Biochemist: An arginine stands among the serines and threonines of a sheet in our target, a DUF4367 domain-containing protein from Desulfolucanica intricata.

The target sequence is: CGKVQSTEISFSSPGQKEKTENYLKPEVHRTLKEVPYNILLPVDMIGSYEIEEINTNKMGNSTEVNITLTGKNSETITITEINTTKGFRQGSSYDIEDAQMKNVKVKGQDATLINYKNKLLSLSWVDNDIFISIRGNISQDDILMLANSMRRID

The starting minibinder, 91 residues long, is: SKKKEIEAVIKVLSKNPDVEIIENVDDGMYSIFVPFADEEDKKELKDVVEDLIDEFKDEGLDEDEGKDLVKKMLKGVKNGLLHVVISADDD

The two are predicted to dock like this:
């Protein structure tokens, strides 16, 4: 059995910007309580990026949290977090003509950076049993800065 | 039939030369990412949509459910990225 699930948190315009400036406000707080692990957010960089959407998807012991950010130049960034369970797997297949992959560091931990056609960067790593991925049309310096600014929200 | 729907989506999306699949196997949860960053990728996205509807037809699955799934997938297309979350839910 299967289905495509999403739990959406919508920010109506014009009130969306006010909610993005208050990450620990009730809406974000409710999302935190629905998730059985402490998610990471780039709290110190919220002034540079606006949260467009936060949603969760749950199945069994697995919870995926998706956070969509928009930058000042219409950059779009997606942060995906999934608690890893016993059968966790990550598989990536990229044509070498399309992408360059390299190992980088995020807070001293190994992370995989994929540059797809010089138009989309993907950075992924595991932080204390939470899989984290940041994807966006931003520079390598910016995606690394964003990743290094992420901290757990209790 | 939900299991067959999941298999159809994974089969079609896994054909892409550029794909990332994140799964918690024991929970039957799949998170799939397919980049479409340029105009060629956008043409390929149309083929992916058509292939999914065709796969639903070929497997004898409900084509209206396939079209609804495509609508949900397209709503999740942002940032040059197709992102699909699929779960083996026991409905």
């Amino acid at each position: 059995c299967g289905k495509v699930q999403s739990t959406e948190i919508s920010f109506s315009s014009p009130g969306q910007k006010e909610k993005t400036e208050n990450y620990l406000k009730p809406e974000v707080h409710r999302t935190l309580k629905e998730v059985p692990y402490n998610i990471l957010l780039p709290v110190d960089m919220i002034g540079s990026y606006e949260i467009e959407e936060i949603n969760t998807n749950k199945m069994g012991n697995s919870t995926e949290v998706n956070i969509t950010l928009t930058g000042k130049n219409s950059e779009t960034i997606t942060i995906t977090e999934i608690n890893t369970t016993k059968g966790f797997r990550q598989g990536s297949s990229y044509d070498i003509e399309d992408a360059q992959m390299k190992n980088v560091k995020v807070k001293g931990q190994d992370a995989t950076l994929i540059n797809y056609k010089n138009k989309l960067l993907s950075l992924s790593w595991v932080d204390n049993d939470i899989f984290i991925s940041i994807r966006g049309n931003i520079s390598q310096d910016d995606i690394l800065m964003l990743a290094n600014s992420m901290r757990r929200i209790d | 039939s939900k299991k067959k729907e999941i298999e159809a989506v994974i089969k079609v999306l896994s054909k892409n030369p550029d794909v990332e699949i994140i799964e918690n196997v024991d929970d039957g949860m799949y998170s799939i990412f397919v980049p479409f960053a340029d105009e060629e990728d956008k043409k390929e996205l149309k083929d992916v949509v058509e292939d999914l509807i065709d796969e639903f037809k070929d497997e004898g699955l409900d084509e209206d459910e396939g079209k609804d799934l495509v609508k949900k997938m397209l709503k999740g297309v942002k940032n040059g990225l197709l992102h699909v979350v699929i779960s083996a839910d026991d409905d």

How do they meet?

Structural biologist: Every structure and outcome here is computed, and nothing comes from a binding measurement. That arginine, target R135, forms a salt bridge with binder E20. The binder's first strand pairs with the target's backbone at R89, G91 and S93. Mutations are always in the binder, and the partners I name for them are in the target.

Biochemist: What happens in the first trial, I21H+A88S?

Structural biologist: I21 makes a backbone hydrogen bond with G91, and A88 grazes M59. The variant ranks far worse, with no reliable binding pose. Histidine could make the same backbone bond, so the contacts don't explain this.

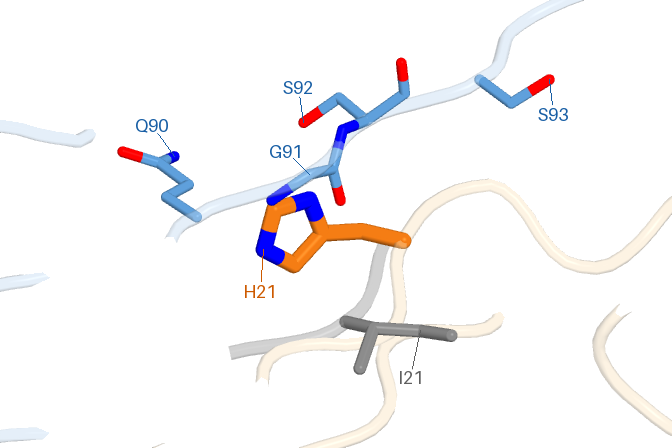
I21H overlaid on the earlier pose near target G91 and S93, with the old side chain gray, the new orange and target residues blue. Dashes in these pictures mark polar contacts in a single prediction; the text counts only contacts that most of the models share.

Biochemist: And D41A+D90V?

Structural biologist: D41, in the second helix, hydrogen-bonds to Y116 and forms a salt bridge with K117; D90 has no lasting partner. This is a far poorer predicted binder, with no dependable placement. Losing D41's interactions may matter, though D90V could contribute.

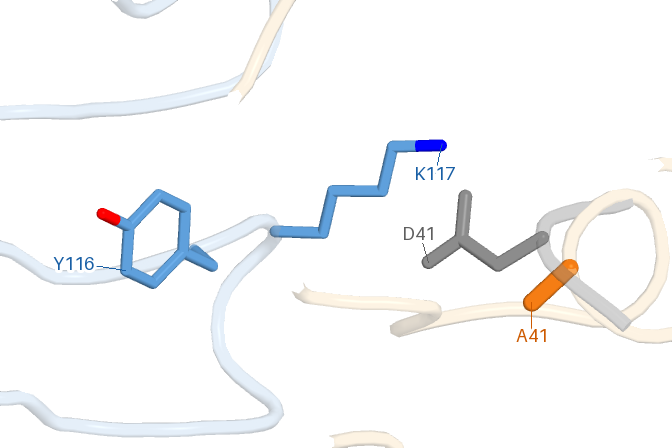
D41A beside target Y116 and K117.

Biochemist: What about H83L+D90F?

Structural biologist: H83, on the third strand, only brushes E64, N66 and T80, and D90 is free of the target. The pair ranks far worse, leaving the pose uncertain. Leucine may suit that polar patch poorly.

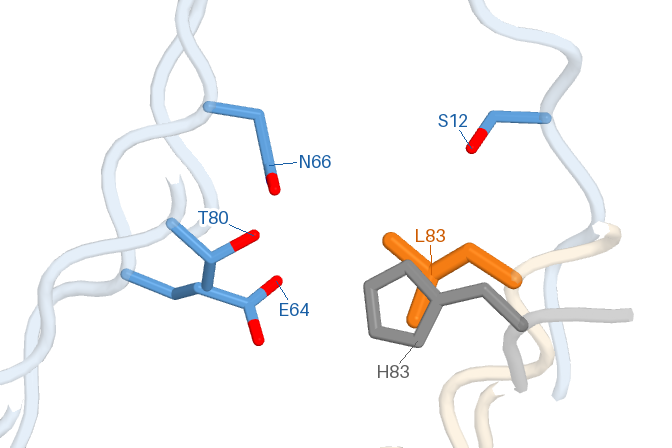
H83L near target E64, N66 and T80.

Biochemist: How does I6V+F33N fare?

Structural biologist: I6 has no steady partner, while F33, on the second strand, rests against T80 and R135. The ranking is essentially unchanged. N33 merely skims R135, but binder H83 gains a hydrogen bond to E64, perhaps compensating. Neither mutation is kept.

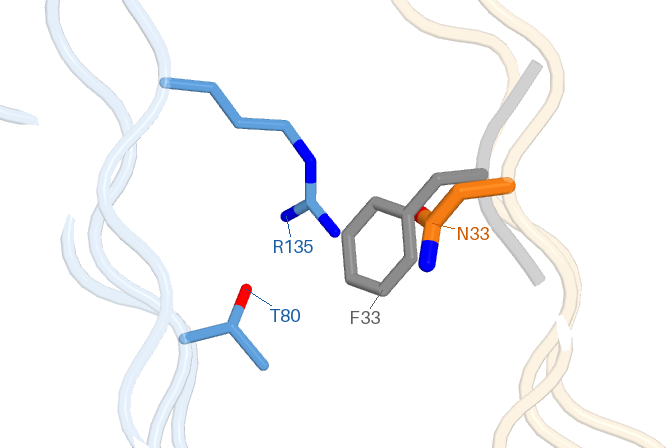
F33N with target T80 and R135.

Biochemist: And I22F+S31F?

Structural biologist: I22 nestles among I82, F88, Q90 and F131, and S31 hydrogen-bonds to E64. The design ranks far worse and cannot be placed confidently. Two added rings may crowd the interface.

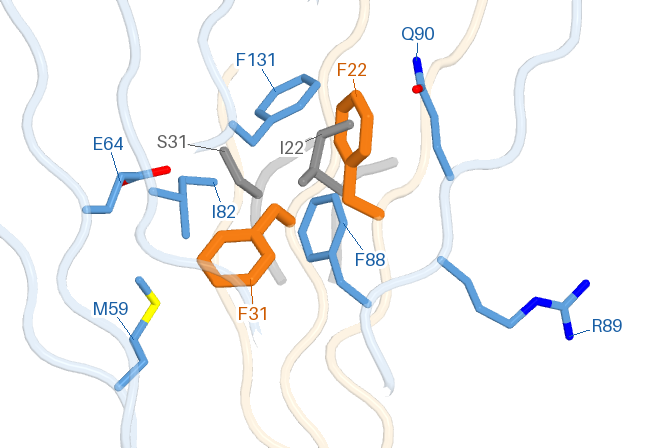
I22F+S31F near target E64, I82, F88 and F131.

Biochemist: What does E23Y+N24D do?

Structural biologist: E23 forms a salt bridge with R89; N24 hydrogen-bonds to S62, T85 and the N83 backbone. The result is a poorer predicted binder. Y23 keeps the backbone pairing without the salt bridge, and D24 hydrogen-bonds only to T85. Either loss could be responsible.

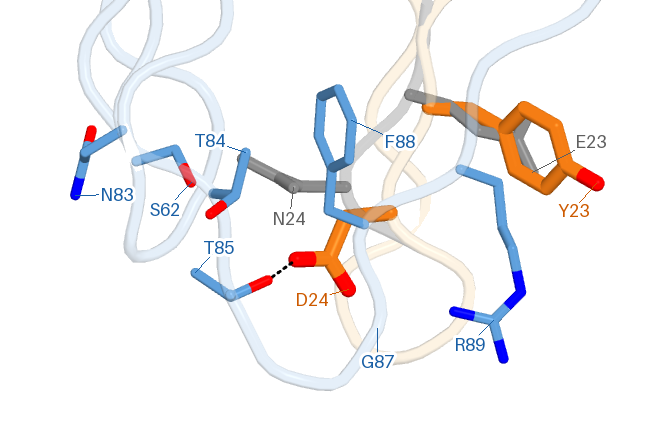
E23Y+N24D with target S62, N83, T85 and R89.

Biochemist: And I21N+H83T?

Structural biologist: I21 pairs with G91, and H83 lightly meets the patch around E64. This ranks far worse, with no trustworthy pose. Asparagine favors strands less than isoleucine does, which might weaken the pairing, but its effect isn't isolated.

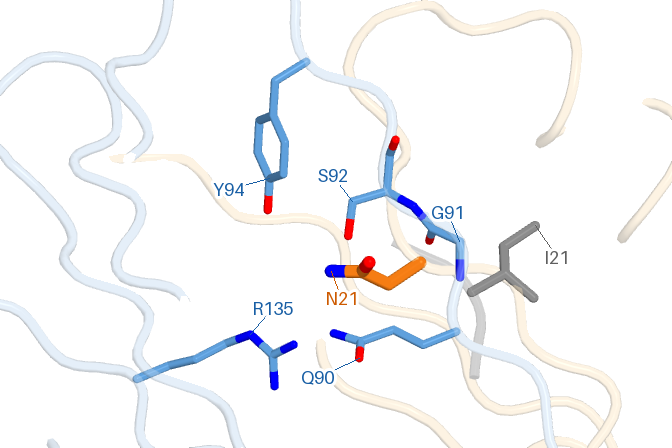
I21N overlaid on the earlier pose near target Q90, G91 and S92.

Biochemist: What comes of P35F+V85P?

Structural biologist: P35 leans on Y116, and V85 on N57. Predicted binding is far poorer, and the pose is unresolved. Proline lacks a backbone amide hydrogen, so it may disrupt the binder's third strand.

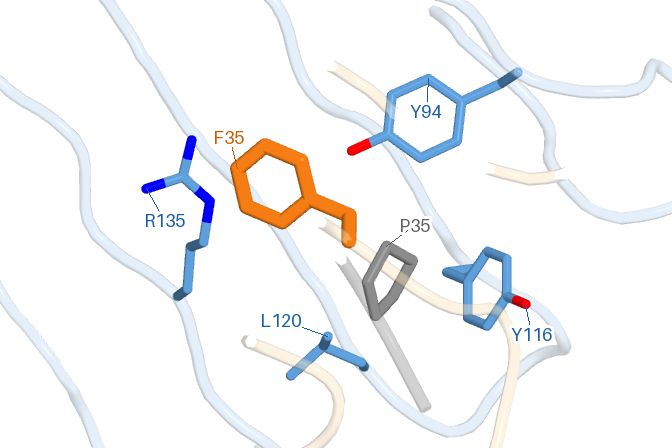
P35F overlaid on the earlier pose near target Y94, Y116 and L120.

Biochemist: How about N16K+D18L?

Structural biologist: N16 has no steady partner. D18, in a loop, lies against Y94 and Y116 and bonds to the D95 backbone, close to the like-charged D98. This variant ranks far better and becomes the best design so far. The pose shifts: L18 packs against I114 and Y116, binder E20 gains a hydrogen bond to S133, and binder E23 loses its salt bridge. Trading charge repulsion for hydrophobic packing probably helps, although K16, still without a partner, isn't tested separately.

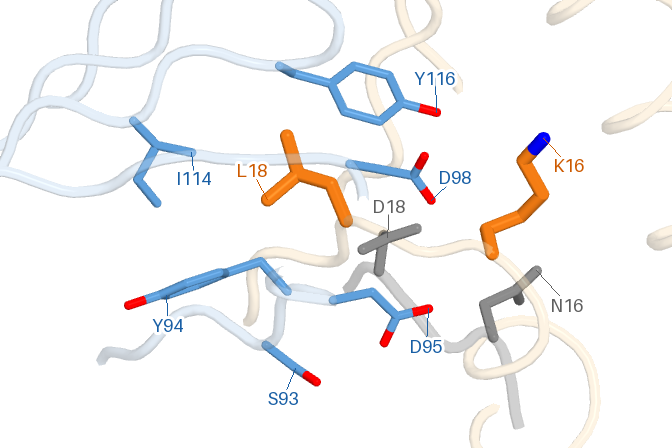
N16K+D18L with target Y94, D98, I114 and Y116.

Biochemist: With those carried forward, what does N24E+P35E do?

Structural biologist: In this pose N24 bonds to the M59 backbone and touches F88, while P35 contacts L120 and R135. The design ranks far worse, and no convincing pose emerges. Acids may be costly beside those nonpolar side chains.

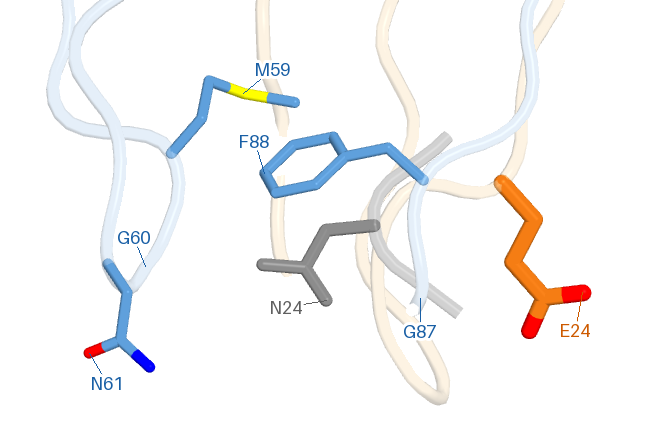
N24E overlaid on the earlier pose near target M59 and F88.

Biochemist: And M29K+F33Y?

Structural biologist: M29 rests on M59, and F33 on T80. This one ranks worse. K29 bonds to the K58 backbone and Y33 to E64 and N66, but binder H83 loses the bond it now has to E64. The new hydrogen bonds may simply displace existing interactions.

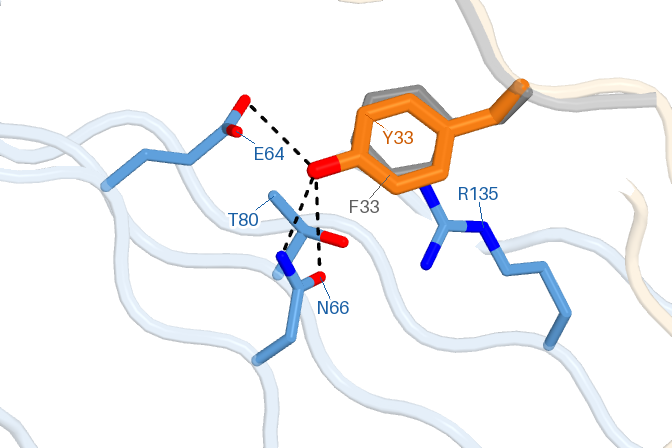
F33Y among target E64, N66, T80 and R135.

Biochemist: What about E20Q+H83G?

Structural biologist: E20 hydrogen-bonds to S122 and S133 and pairs with R135's charge; H83 bonds to E64. Together the mutations give a far poorer predicted binder. Q20 hydrogen-bonds to S133 and R135 without a salt bridge, and G83 has no lasting contact. The lost charge or a glycine-loosened strand could explain it.

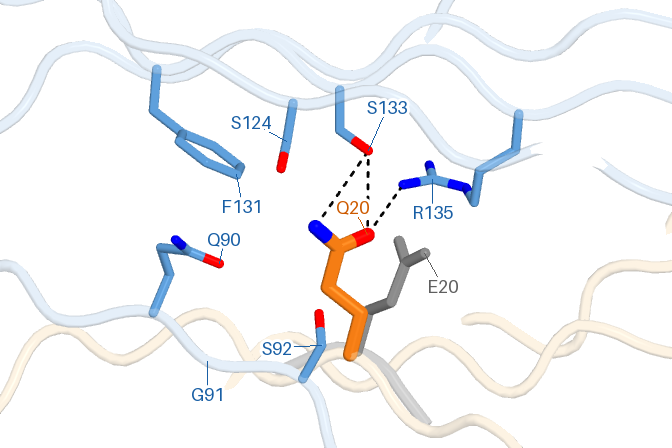
E20Q near target S133 and R135.

Biochemist: And I22R+V85W?

Structural biologist: I22 touches I82 and F131, and V85 touches N57. The variant ranks far worse. R22 bonds to S133 but approaches R135, and binder E20 loses its own S133 bond. Repulsion and competition are plausible causes, though bulky W85, which adds a bond to the K58 backbone, may contribute.

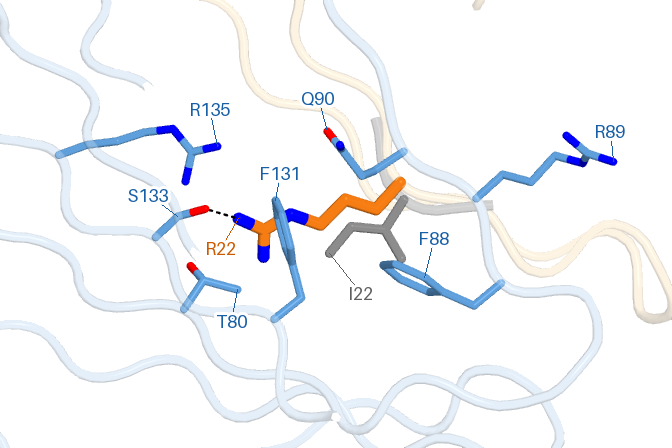
I22R with target F131, S133 and R135.

Biochemist: How does P17F+I22N fare?

Structural biologist: P17 pairs with the D95 backbone and touches Y116; I22 sits against I82 and F131. This ranks better, making it the best design so far. F17's backbone bonds to Y116, and N22 bonds to E64 while touching F88. Binder S14 now engages S93 and D95, although binder D41 loses its bonds to Y116 and K117. A rearranged loop or the new polar contact might supply the gain.

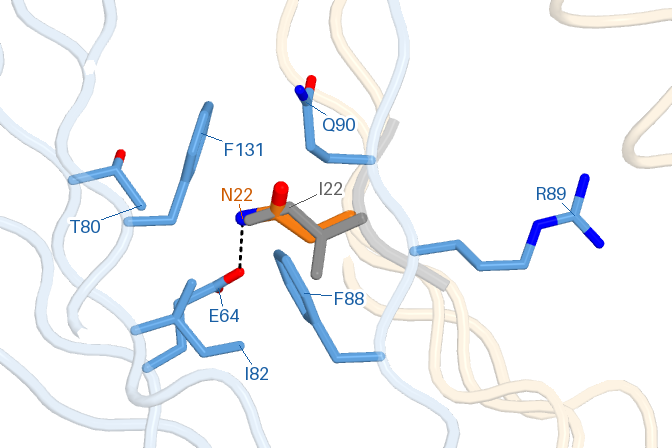
I22N among target E64, I82, F88 and F131.

Biochemist: Building on that, what about F36L+L81S?

Structural biologist: F36 grazes L120, and L81 rests on T78. The design ranks about the same and isn't kept. L36 still grazes L120, while S81 scarcely reaches T78, suggesting that packing there matters little.

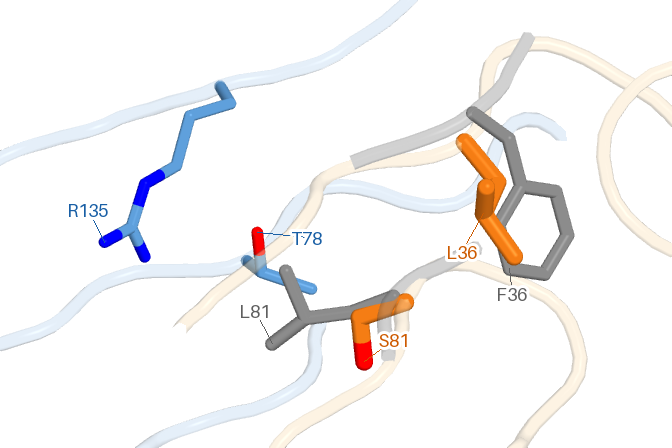
F36L+L81S with target T78 and R135.

Biochemist: And L18E+V19S?

Structural biologist: L18 lies against Y94, I114 and Y116, and V19 pairs with the S93 backbone. Predicted binding is far poorer. S19 keeps the pairing, but E18 loses I114, and binder S14 loses its bond to D95. That fits a preference for leucine over an acid at position 18, though serine may also weaken the strand.

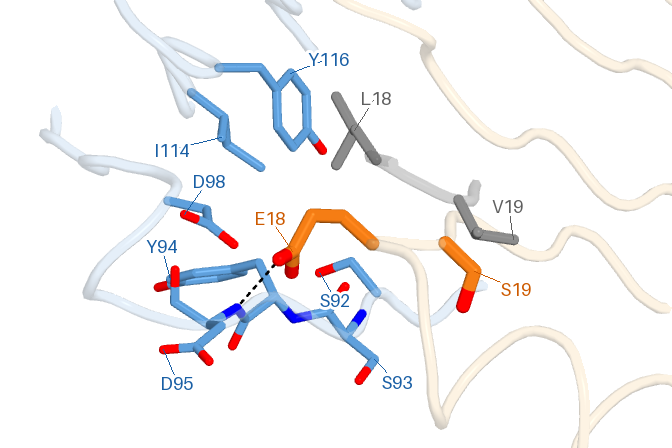
L18E+V19S near target S93, Y94, I114 and Y116.

Biochemist: What does N22A+D41E do?

Structural biologist: N22 bonds to E64 and touches F88; D41 now forms a salt bridge with K119. The ranking stays about level, so neither mutation is adopted. A22 still touches F88, and E41 keeps the bridge. The hydrogen bond from position 22 therefore looks dispensable.

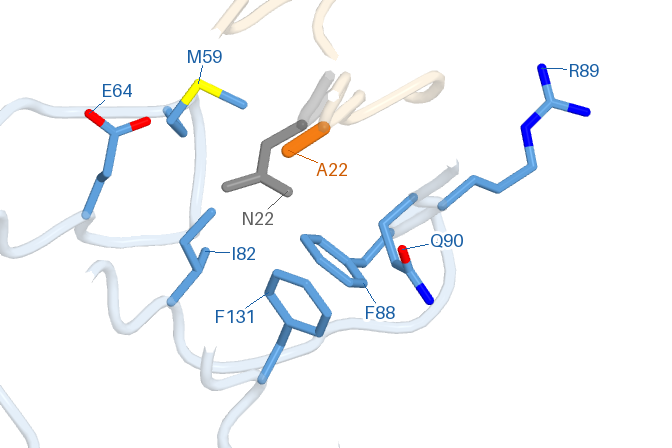
N22A near target E64 and F88.

Biochemist: Which design is best overall?

Structural biologist: The one carrying N16K+P17F+D18L+I22N. It ranks far better than the start, with a confidently predicted interface.

Its sequence is: SKKKEIEAVIKVLSKKFLVEINENVDDGMYSIFVPFADEEDKKELKDVVEDLIDEFKDEGLDEDEGKDLVKKMLKGVKNGLLHVVISADDD

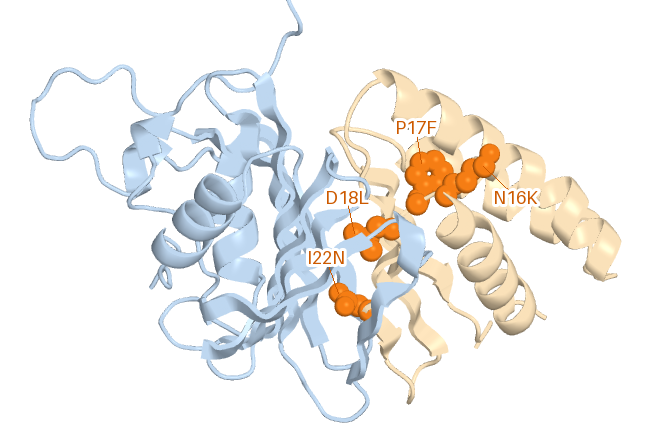
The final complex, target pale blue and binder pale orange, with side chains that differ from the start as orange spheres.

Biochemist: So what does this target want from a binder?

Structural biologist: The predictions favor a strand whose backbone at positions 19, 21 and 23 pairs with target S93, G91 and R89. They favor a hydrophobic side chain at binder position 18, against target Y94, I114 and Y116, and an acid at 20, facing target S122, S133 and R135. Position 22 appears to suit something small, such as asparagine or alanine. Around this core, binder H83 bonds to target E64, and either aspartate or glutamate at 41 reaches target K119.

Because mutations come in pairs, these individual preferences are inferences. With that caution, the predictions favor keeping binder I21, P35, H83 and V85, and avoiding acids at 18 or 24, bulky or positive side chains at 22, and glycine or proline in the third strand. Extra hydrogen bonds alone don't ensure a better predicted binder.